Student: How does a binder grip a site where aromatic rings and prolines lie among charged lysines, threonine hydroxyls and loop backbone? The target is the ARID domain of Arabidopsis thaliana AT-rich interactive domain-containing protein 3, and the binder is a nanobody.

Target: EEDQSAFMKELDSFFRERNMDFKPPKFYGEGLNCLKLWRAVTRLGGYDKVTGSKLWRQVGESFRPPKTCTTVSWTFRGFYEKALLEYERHKV

Starting nanobody: EVQLVESGGGLVQPGRSLTLSCAASGFISSDDEMGWYRQAPGKQRELVAAIIDDLTHYADSVKGRFTISRDNAKNSIYLQMNSLRPEDTALYYCAASTGRVDRAYWGQGTQVTVSS

Computed backbone of the complex, before any changes:
């Protein structure tokens, strides 16, 4: 929880430095845990590796999406692209 | 309880445009998944377009021609269909996933027929 708050402040600062607004994603009424998403993707080798190995469904399933959600894979890829991809590329 | 009502289907010539509407009764949040599906005779139902929050996704066969949008004030989604082709002929369904129940909500469908 503390780590998540610190990470969100870091993301906010990162985007502000680049004249961009950071809008945390929401998923079914809840704010998305961006630190969890970051850790899940980096553990698997980053955006390019997850995309190339078709692992976005695995990433999304760890958030326990509703059983009726048919778009888990591209939803979580989209969340990462909006919130974390520029940050990932800066850190690399 | 959520009910979905589609409208806007019809018979149009190839190359023309059509706009489908789906009005929802009951509460649907902008970060619930909504989308359009279609089913042509003898084929399985397929996803055409989906929207969750401000993310949109399209089937490859409709990218660049169809646009999904949401008007939260009217509790509605729309599908703008441009450059229609005969292969777009199908029964078009609106669907919603709210996560509050273990089932998706579906409309009864609106027919789109593209023919000379």
């Amino acid at each position: 929880e503390e780590d998540q708050s610190a990470f969100m402040k870091e993301l906010d600062s990162f985007f502000r430095e680049r004249n961009m607004d950071f809008k945390p994603p929401k998923f079914y009424g809840e704010g998305l845990n961006c630190l969890k998403l970051w850790r899940a993707v980096t553990r698997l080798g980053g955006y390019d590796k997850v995309t190339g190995s078709k692992l976005w469904r695995q990433v999304g399933e760890s958030f326990r999406p509703p059983k009726t959600c048919t778009t888990v894979s591209w939803t979580f890829r989209g969340f990462y692209e909006k919130a974390l991809l520029e940050y990932e590329r800066h850190k690399v | 309880e959520v009910q979905l009502v589609e409208s806007g289907g019809g018979l149009v010539q190839p190359g023309r445009s059509l706009t489908l509407s789906c009005a929802a009764s009951g509460f649907i949040s902008s970060d619930d998944e909504m989308g359009w599906y279609r089913q042509a005779p003898g084929k399985q139902r397929e996803l055409v377009a989906a929207i969750i929050d401000d993310l949109t996704h399209y089937a490859d066969s409709v990218k660049g021609r169809f646009t999904i949008s949401r008007d939260n004030a009217k509790n509605s989604i729309y599908l703008q269909m441009n450059s229609l082709r005969p292969e777009d002929t199908a029964l078009y369904y609106c669907a919603a996933s709210t996560g509050r129940v273990d089932r998706a909500y579906w409309g009864q469908g609106t027919q789109v027929t593209v023919s000379s």

Tutor: It must cover nonpolar surface while finding partners for the polar groups it buries. Every structure and binding effect here is a computer prediction, not a measurement. Each trial makes one swap in the baseline, the best nanobody so far. Numbering is sequential along each chain and follows no antibody scheme.

Student: What does phenylalanine in place of Leu55, in CDR2, do?

Tutor: It is predicted to be harmful. Leucine nestles against the target's helical Thr75, Gly78, Phe79 and Lys82. With phenylalanine, no reliable binding arrangement emerges; perhaps the rigid ring fits that space poorly.

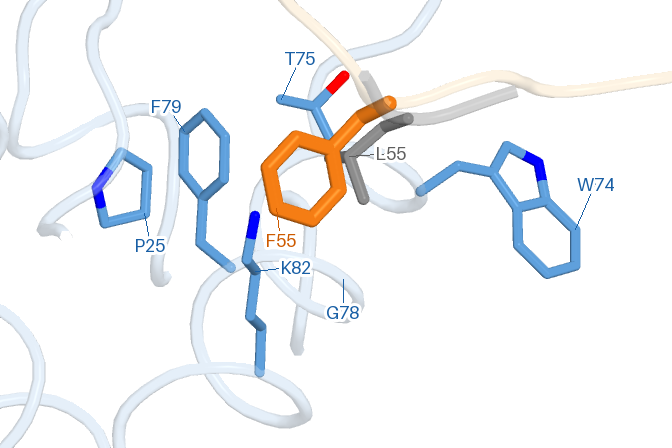
Phenylalanine (orange) in place of Leu55 (gray), with target residues including Thr75, Gly78, Phe79 and Lys82 in blue. Dashes in these pictures mark polar contacts in a single prediction; only those that persist from model to model count as bonds in the text.

Student: And alanine in place of Asp31, in CDR1?

Tutor: The predicted effect is positive, so Ala31 joins the baseline. A hydrogen bond to the target's Gly29 backbone goes, but alanine keeps the backbone pairing with Tyr28 and touches Phe27 as well as Lys26 and Tyr28. Binder Asp53 also gains a hold on target Lys26. Shedding a partly buried charge may help.

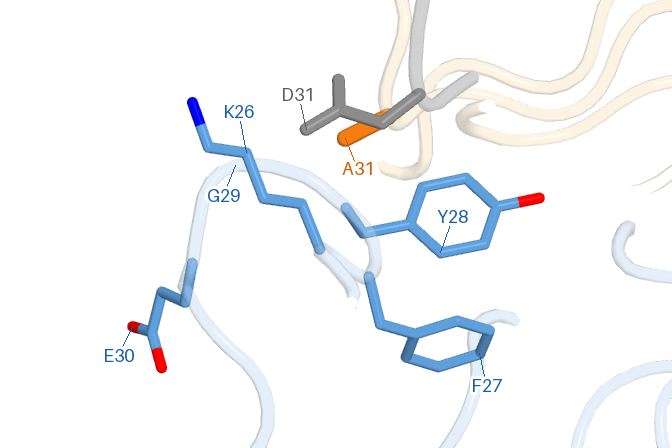
Alanine in place of Asp31, beside target Lys26, Phe27, Tyr28 and Gly29.

Student: What about asparagine in place of Ser97, in CDR3?

Tutor: The predicted effect is probably negative. Serine hydrogen-bonds to target Tyr28 and Thr68; asparagine bonds to Thr68 but merely rests against Tyr28. Binder Ala31, Asp32 and Asp53 lose some packing, suggesting a shifted fit.

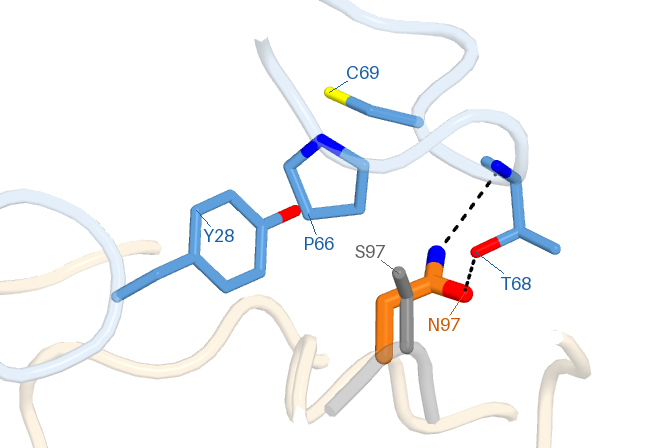
Asparagine in place of Ser97, near target Tyr28 and Thr68.

Student: Lysine in place of His57, in CDR2?

Tutor: That is predicted to be harmful. Both residues lean on target Trp74. Elsewhere, binder Glu33 loses packing against target Thr71 while binder Ile52 reaches Trp74, leaving no clear explanation.

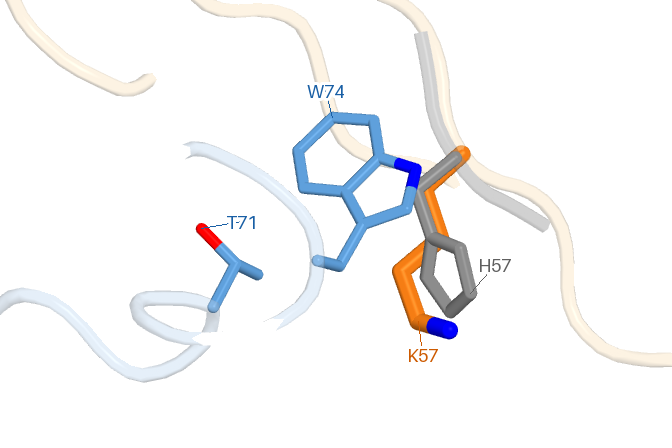
Lysine in place of His57, with target Thr71 and Trp74.

Student: How does tyrosine in place of Glu33, in CDR1, fare?

Tutor: Its predicted effect is negative. Glutamate hydrogen-bonds to target Thr70 and Thr71, including the Thr70 backbone. The tyrosine variant cannot be placed with confidence, and its ring plausibly cannot reproduce that network.

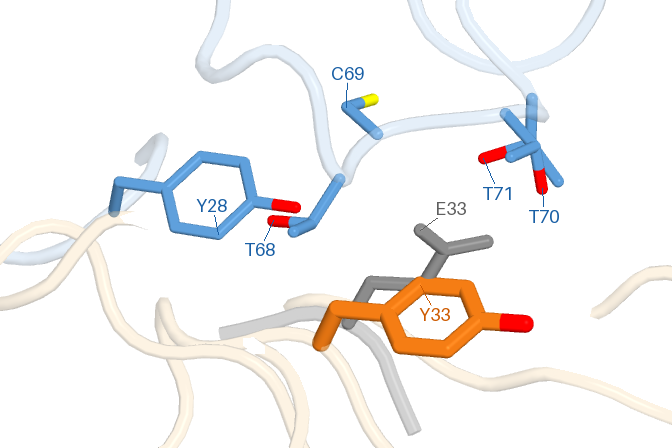
Tyrosine in place of Glu33, near target Cys69, Thr70 and Thr71.

Student: And valine in place of Ala31?

Tutor: It is predicted to be very harmful. Alanine pairs with the target's Tyr28 backbone, whereas valine yields no trustworthy complex. Branching right beside the main chain may obstruct that pairing.

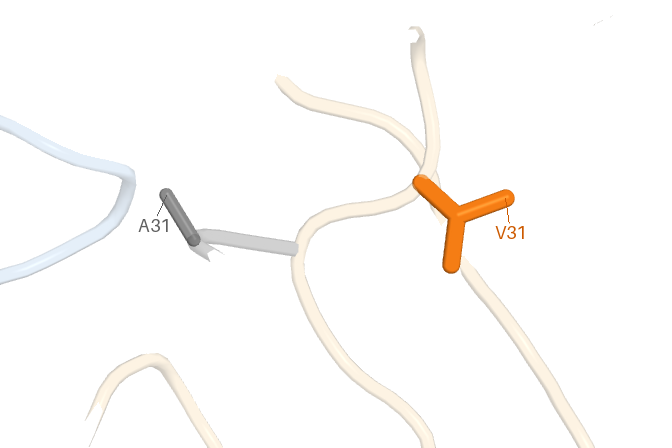
Valine in place of Ala31, with the old binder laid onto the new pose and no target residue close enough to draw.

Student: What about threonine in place of Glu33?

Tutor: Probably harmful, the prediction says. Threonine finds a hydrogen bond to target Tyr28 but gives up those to Thr70 and Thr71, presumably because it is too short to reach them.

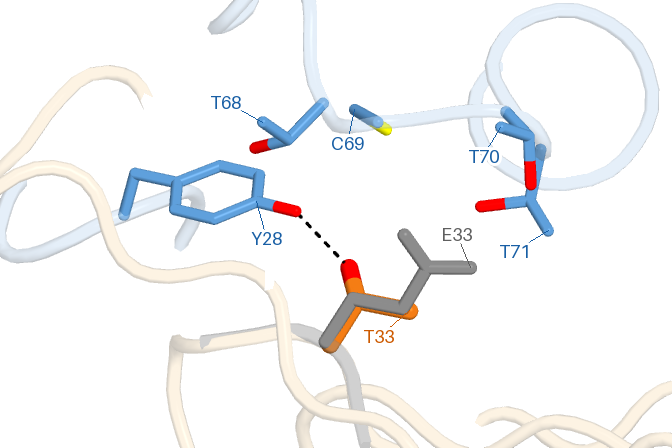
Threonine in place of Glu33, with target Tyr28, Thr70 and Thr71.

Student: Valine in place of His57?

Tutor: The predicted effect is negative. Valine still touches target Trp74, but binder Ala31 loses its backbone bond to target Tyr28 and its packing against Lys26 and Phe27. The cost may therefore arise away from the swap.

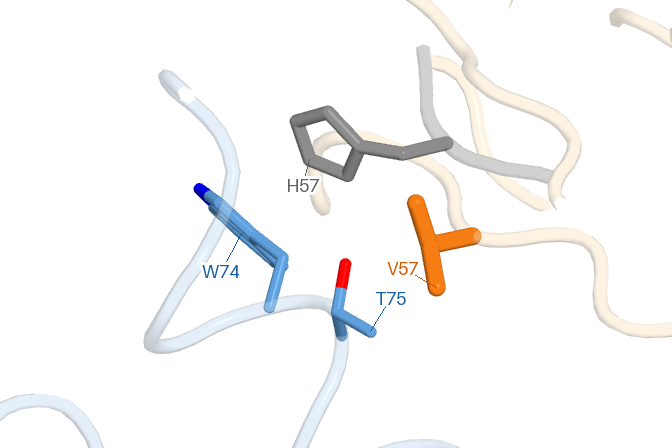
Valine in place of His57, beside target Trp74 and Thr75.

Student: What happens with glutamate in place of Asp54, in CDR2?

Tutor: It is predicted to be slightly helpful, and Glu54 is carried forward. Aspartate forms a salt bridge with target Lys82; glutamate keeps it and also bridges to Lys23. The extra methylene seems to let the same charge reach both lysines.

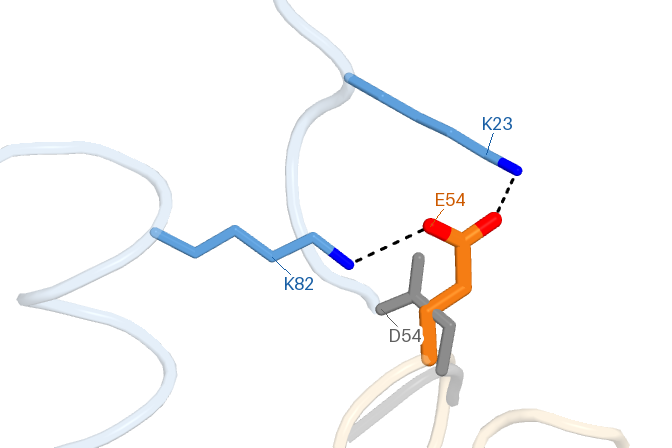
Glutamate in place of Asp54, with target Lys23 and Lys82.

Student: And phenylalanine in place of Gly99, in CDR3?

Tutor: The predicted effect is strongly negative. Glycine only grazes target Tyr28, Pro66 and Thr68, and the variant has no convincing docked position. The ring may lack room, or the loop may need glycine's flexibility.

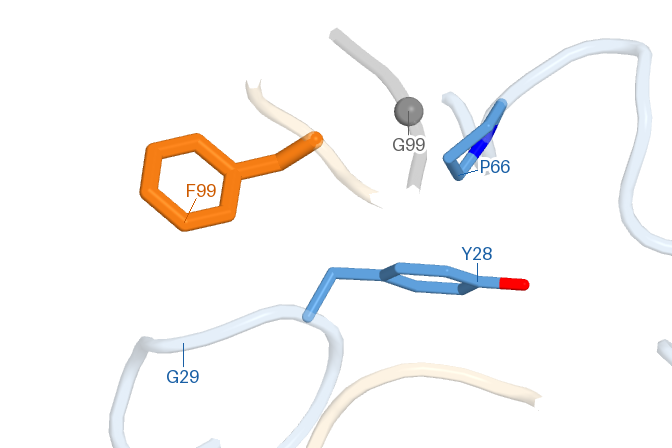
Phenylalanine in place of Gly99, near target Tyr28, Gly29 and Pro66.

Student: Phenylalanine in place of Ala31?

Tutor: That swap is predicted to be slightly harmful. The backbone bond to target Tyr28 and contact with Lys26 survive, but both binder position 31 and Ile52 lose their packing against target Phe27 and Tyr28. The ring appears to be accommodated at the price of a looser fit.

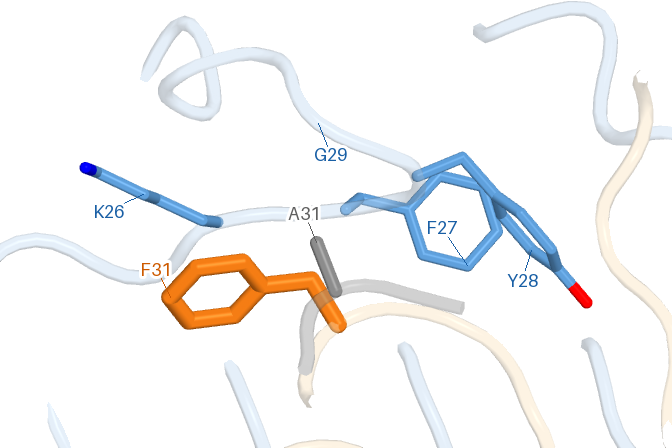
Phenylalanine in place of Ala31, beside target Lys26, Phe27 and Tyr28.

Student: What does lysine in place of His57 do on the present baseline?

Tutor: Here it is predicted to be harmless, with no real gain, so histidine stays. Lysine keeps the packing against target Trp74 but loses the hydrogen bond histidine now makes to it. Binder Asp53 trades target Lys26 for a salt bridge with Lys82, which may compensate.

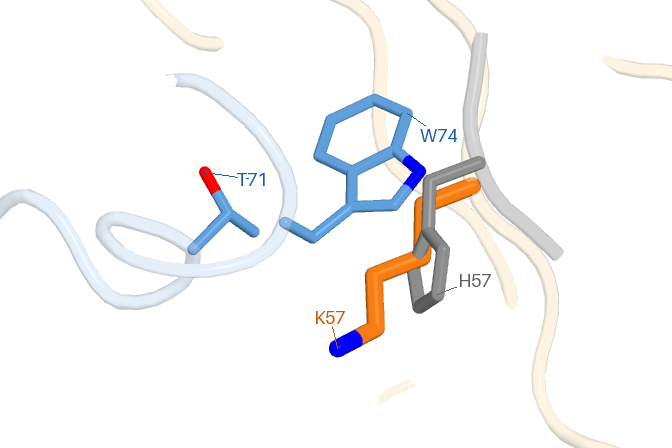
Lysine in place of His57, near target Thr71 and Trp74.

Student: And histidine in place of Ala31?

Tutor: The predicted effect is about neutral, and alanine stays. Histidine retains contact with target Lys26 and the Tyr28 backbone bond, though not the packing against Phe27 and Tyr28. Since it is larger than valine, size alone cannot explain this position.

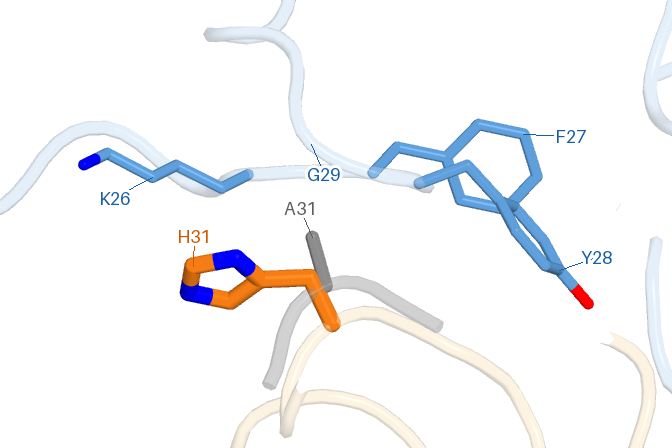
Histidine in place of Ala31, with target Lys26, Phe27 and Tyr28.

Student: How about tryptophan in place of Asp53, in CDR2?

Tutor: It is predicted to be very helpful, and Trp53 enters the baseline. Aspartate touches target Lys26 and bonds to its backbone. Tryptophan instead spreads across Lys23, Pro24, Pro25, Phe79 and Lys82, spanning the target's loop and helix. Proline rings, a phenyl ring and the carbon stems of lysines offer nonpolar surface that the broad indole likely buries well.

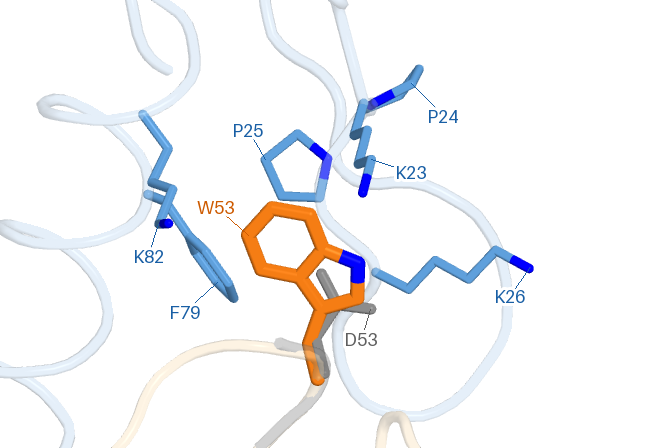
Tryptophan in place of Asp53, with target Lys23, Pro24, Pro25, Lys26, Phe79 and Lys82.

Student: Methionine in place of Glu33?

Tutor: A large negative effect is predicted. Methionine still touches target Thr71, but the hydrogen bonds to Thr70 and Thr71 vanish. A new salt bridge from binder Asp102 to target Lys67 does not make up the difference. Length without a carboxylate appears insufficient.

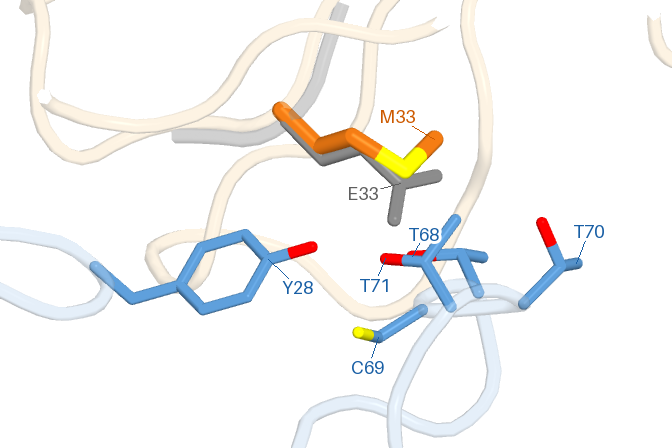
Methionine in place of Glu33, near target Cys69, Thr70 and Thr71.

Student: What about asparagine in place of Thr98, in CDR3?

Tutor: It is predicted to be harmful. Threonine just brushes target Tyr28, and asparagine just brushes Thr68. Such faint contacts do not explain the result.

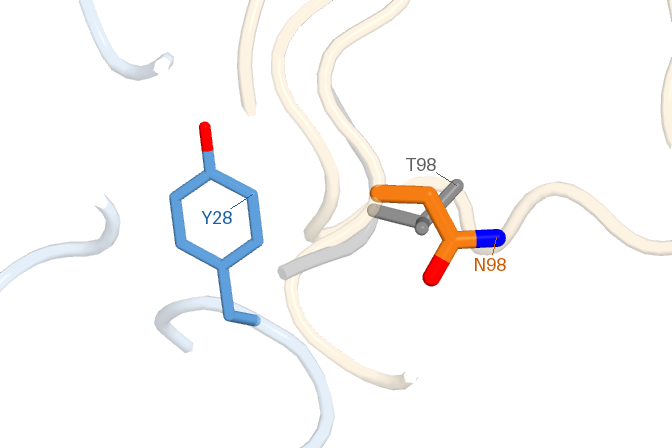
Asparagine in place of Thr98, beside target Tyr28.

Student: And histidine in place of Ala104, also in CDR3?

Tutor: The predicted effect is strongly negative. Alanine scarcely meets target Thr68, while histidine presses against it and bonds to its backbone. However, binder Ala31 loses target Phe27, and binder Ile52 loses target Thr75. The local gain may disturb the wider fit.

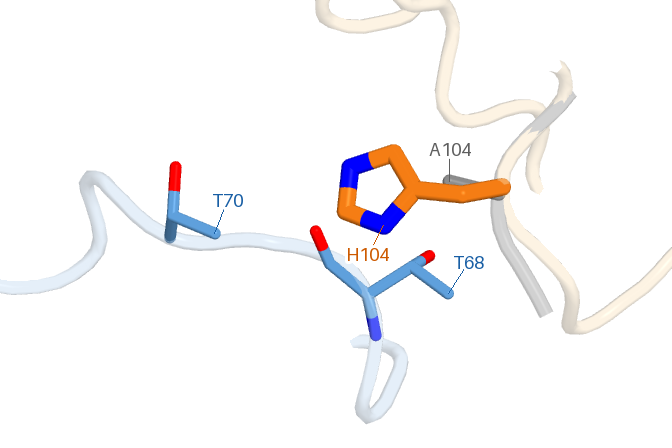
Histidine in place of Ala104, with target Thr68 and Thr70.

Student: What does tyrosine in place of Trp53 do?

Tutor: It is predicted to be very harmful. Tyrosine stays on the target loop, touching Lys23, Pro25 and Lys26 and bonding to the Pro24 backbone, but it loses Phe79 and Lys82. The smaller ring apparently cannot span loop and helix.

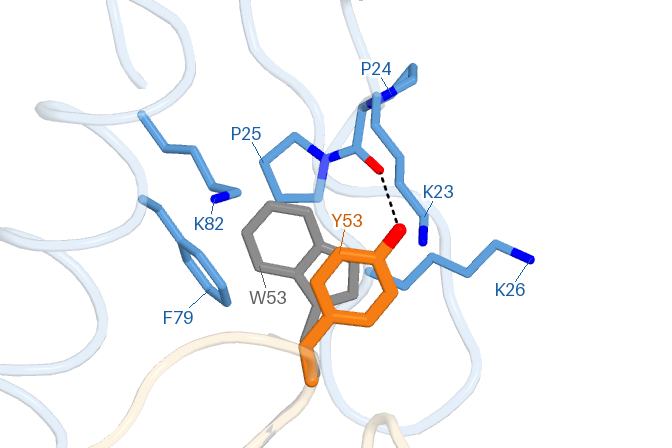
Tyrosine in place of Trp53, with target Lys23, Pro24, Pro25, Lys26, Phe79 and Lys82.

Student: Which design comes out best overall?

Tutor: The one carrying Ala31, Trp53 and Glu54. It is predicted to be far better than the start, with moderate confidence in its modelled interface.

Final nanobody: EVQLVESGGGLVQPGRSLTLSCAASGFISSADEMGWYRQAPGKQRELVAAIIWELTHYADSVKGRFTISRDNAKNSIYLQMNSLRPEDTALYYCAASTGRVDRAYWGQGTQVTVSS

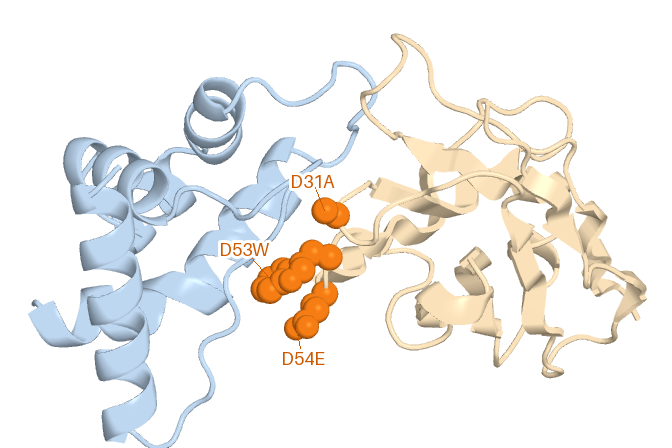
The final complex, with the target pale blue, the binder pale orange and the side chains that differ from the start as orange spheres.

Student: So what does this target want from a binder?

Tutor: In CDR2, the predictions favor broad nonpolar coverage: Trp53 across the target's prolines and Phe79, Leu55 against the helix, and Ile52 on target Phe27, Tyr28 and Thr75. His57 rests on target Trp74, and neither replacement improves on it. A longer acid at binder position 54 helps slightly, although in the final model it bridges only to target Lys23.

In CDR1, they favor Glu33's carboxylate facing target Thr70 and Thr71, with framework Tyr37 also bonding to Thr70. Binder position 31 should allow backbone pairing with target Tyr28, and alanine or histidine serves best. In CDR3, Ser97 supplies hydrogen bonds to target Tyr28 and Thr68.

They argue against removing the binder's carboxylate at 33, shrinking the ring at 53, placing valine at 31 or asparagine at 98, and adding rings at 55, 99 or 104, even when a ring brings a new contact.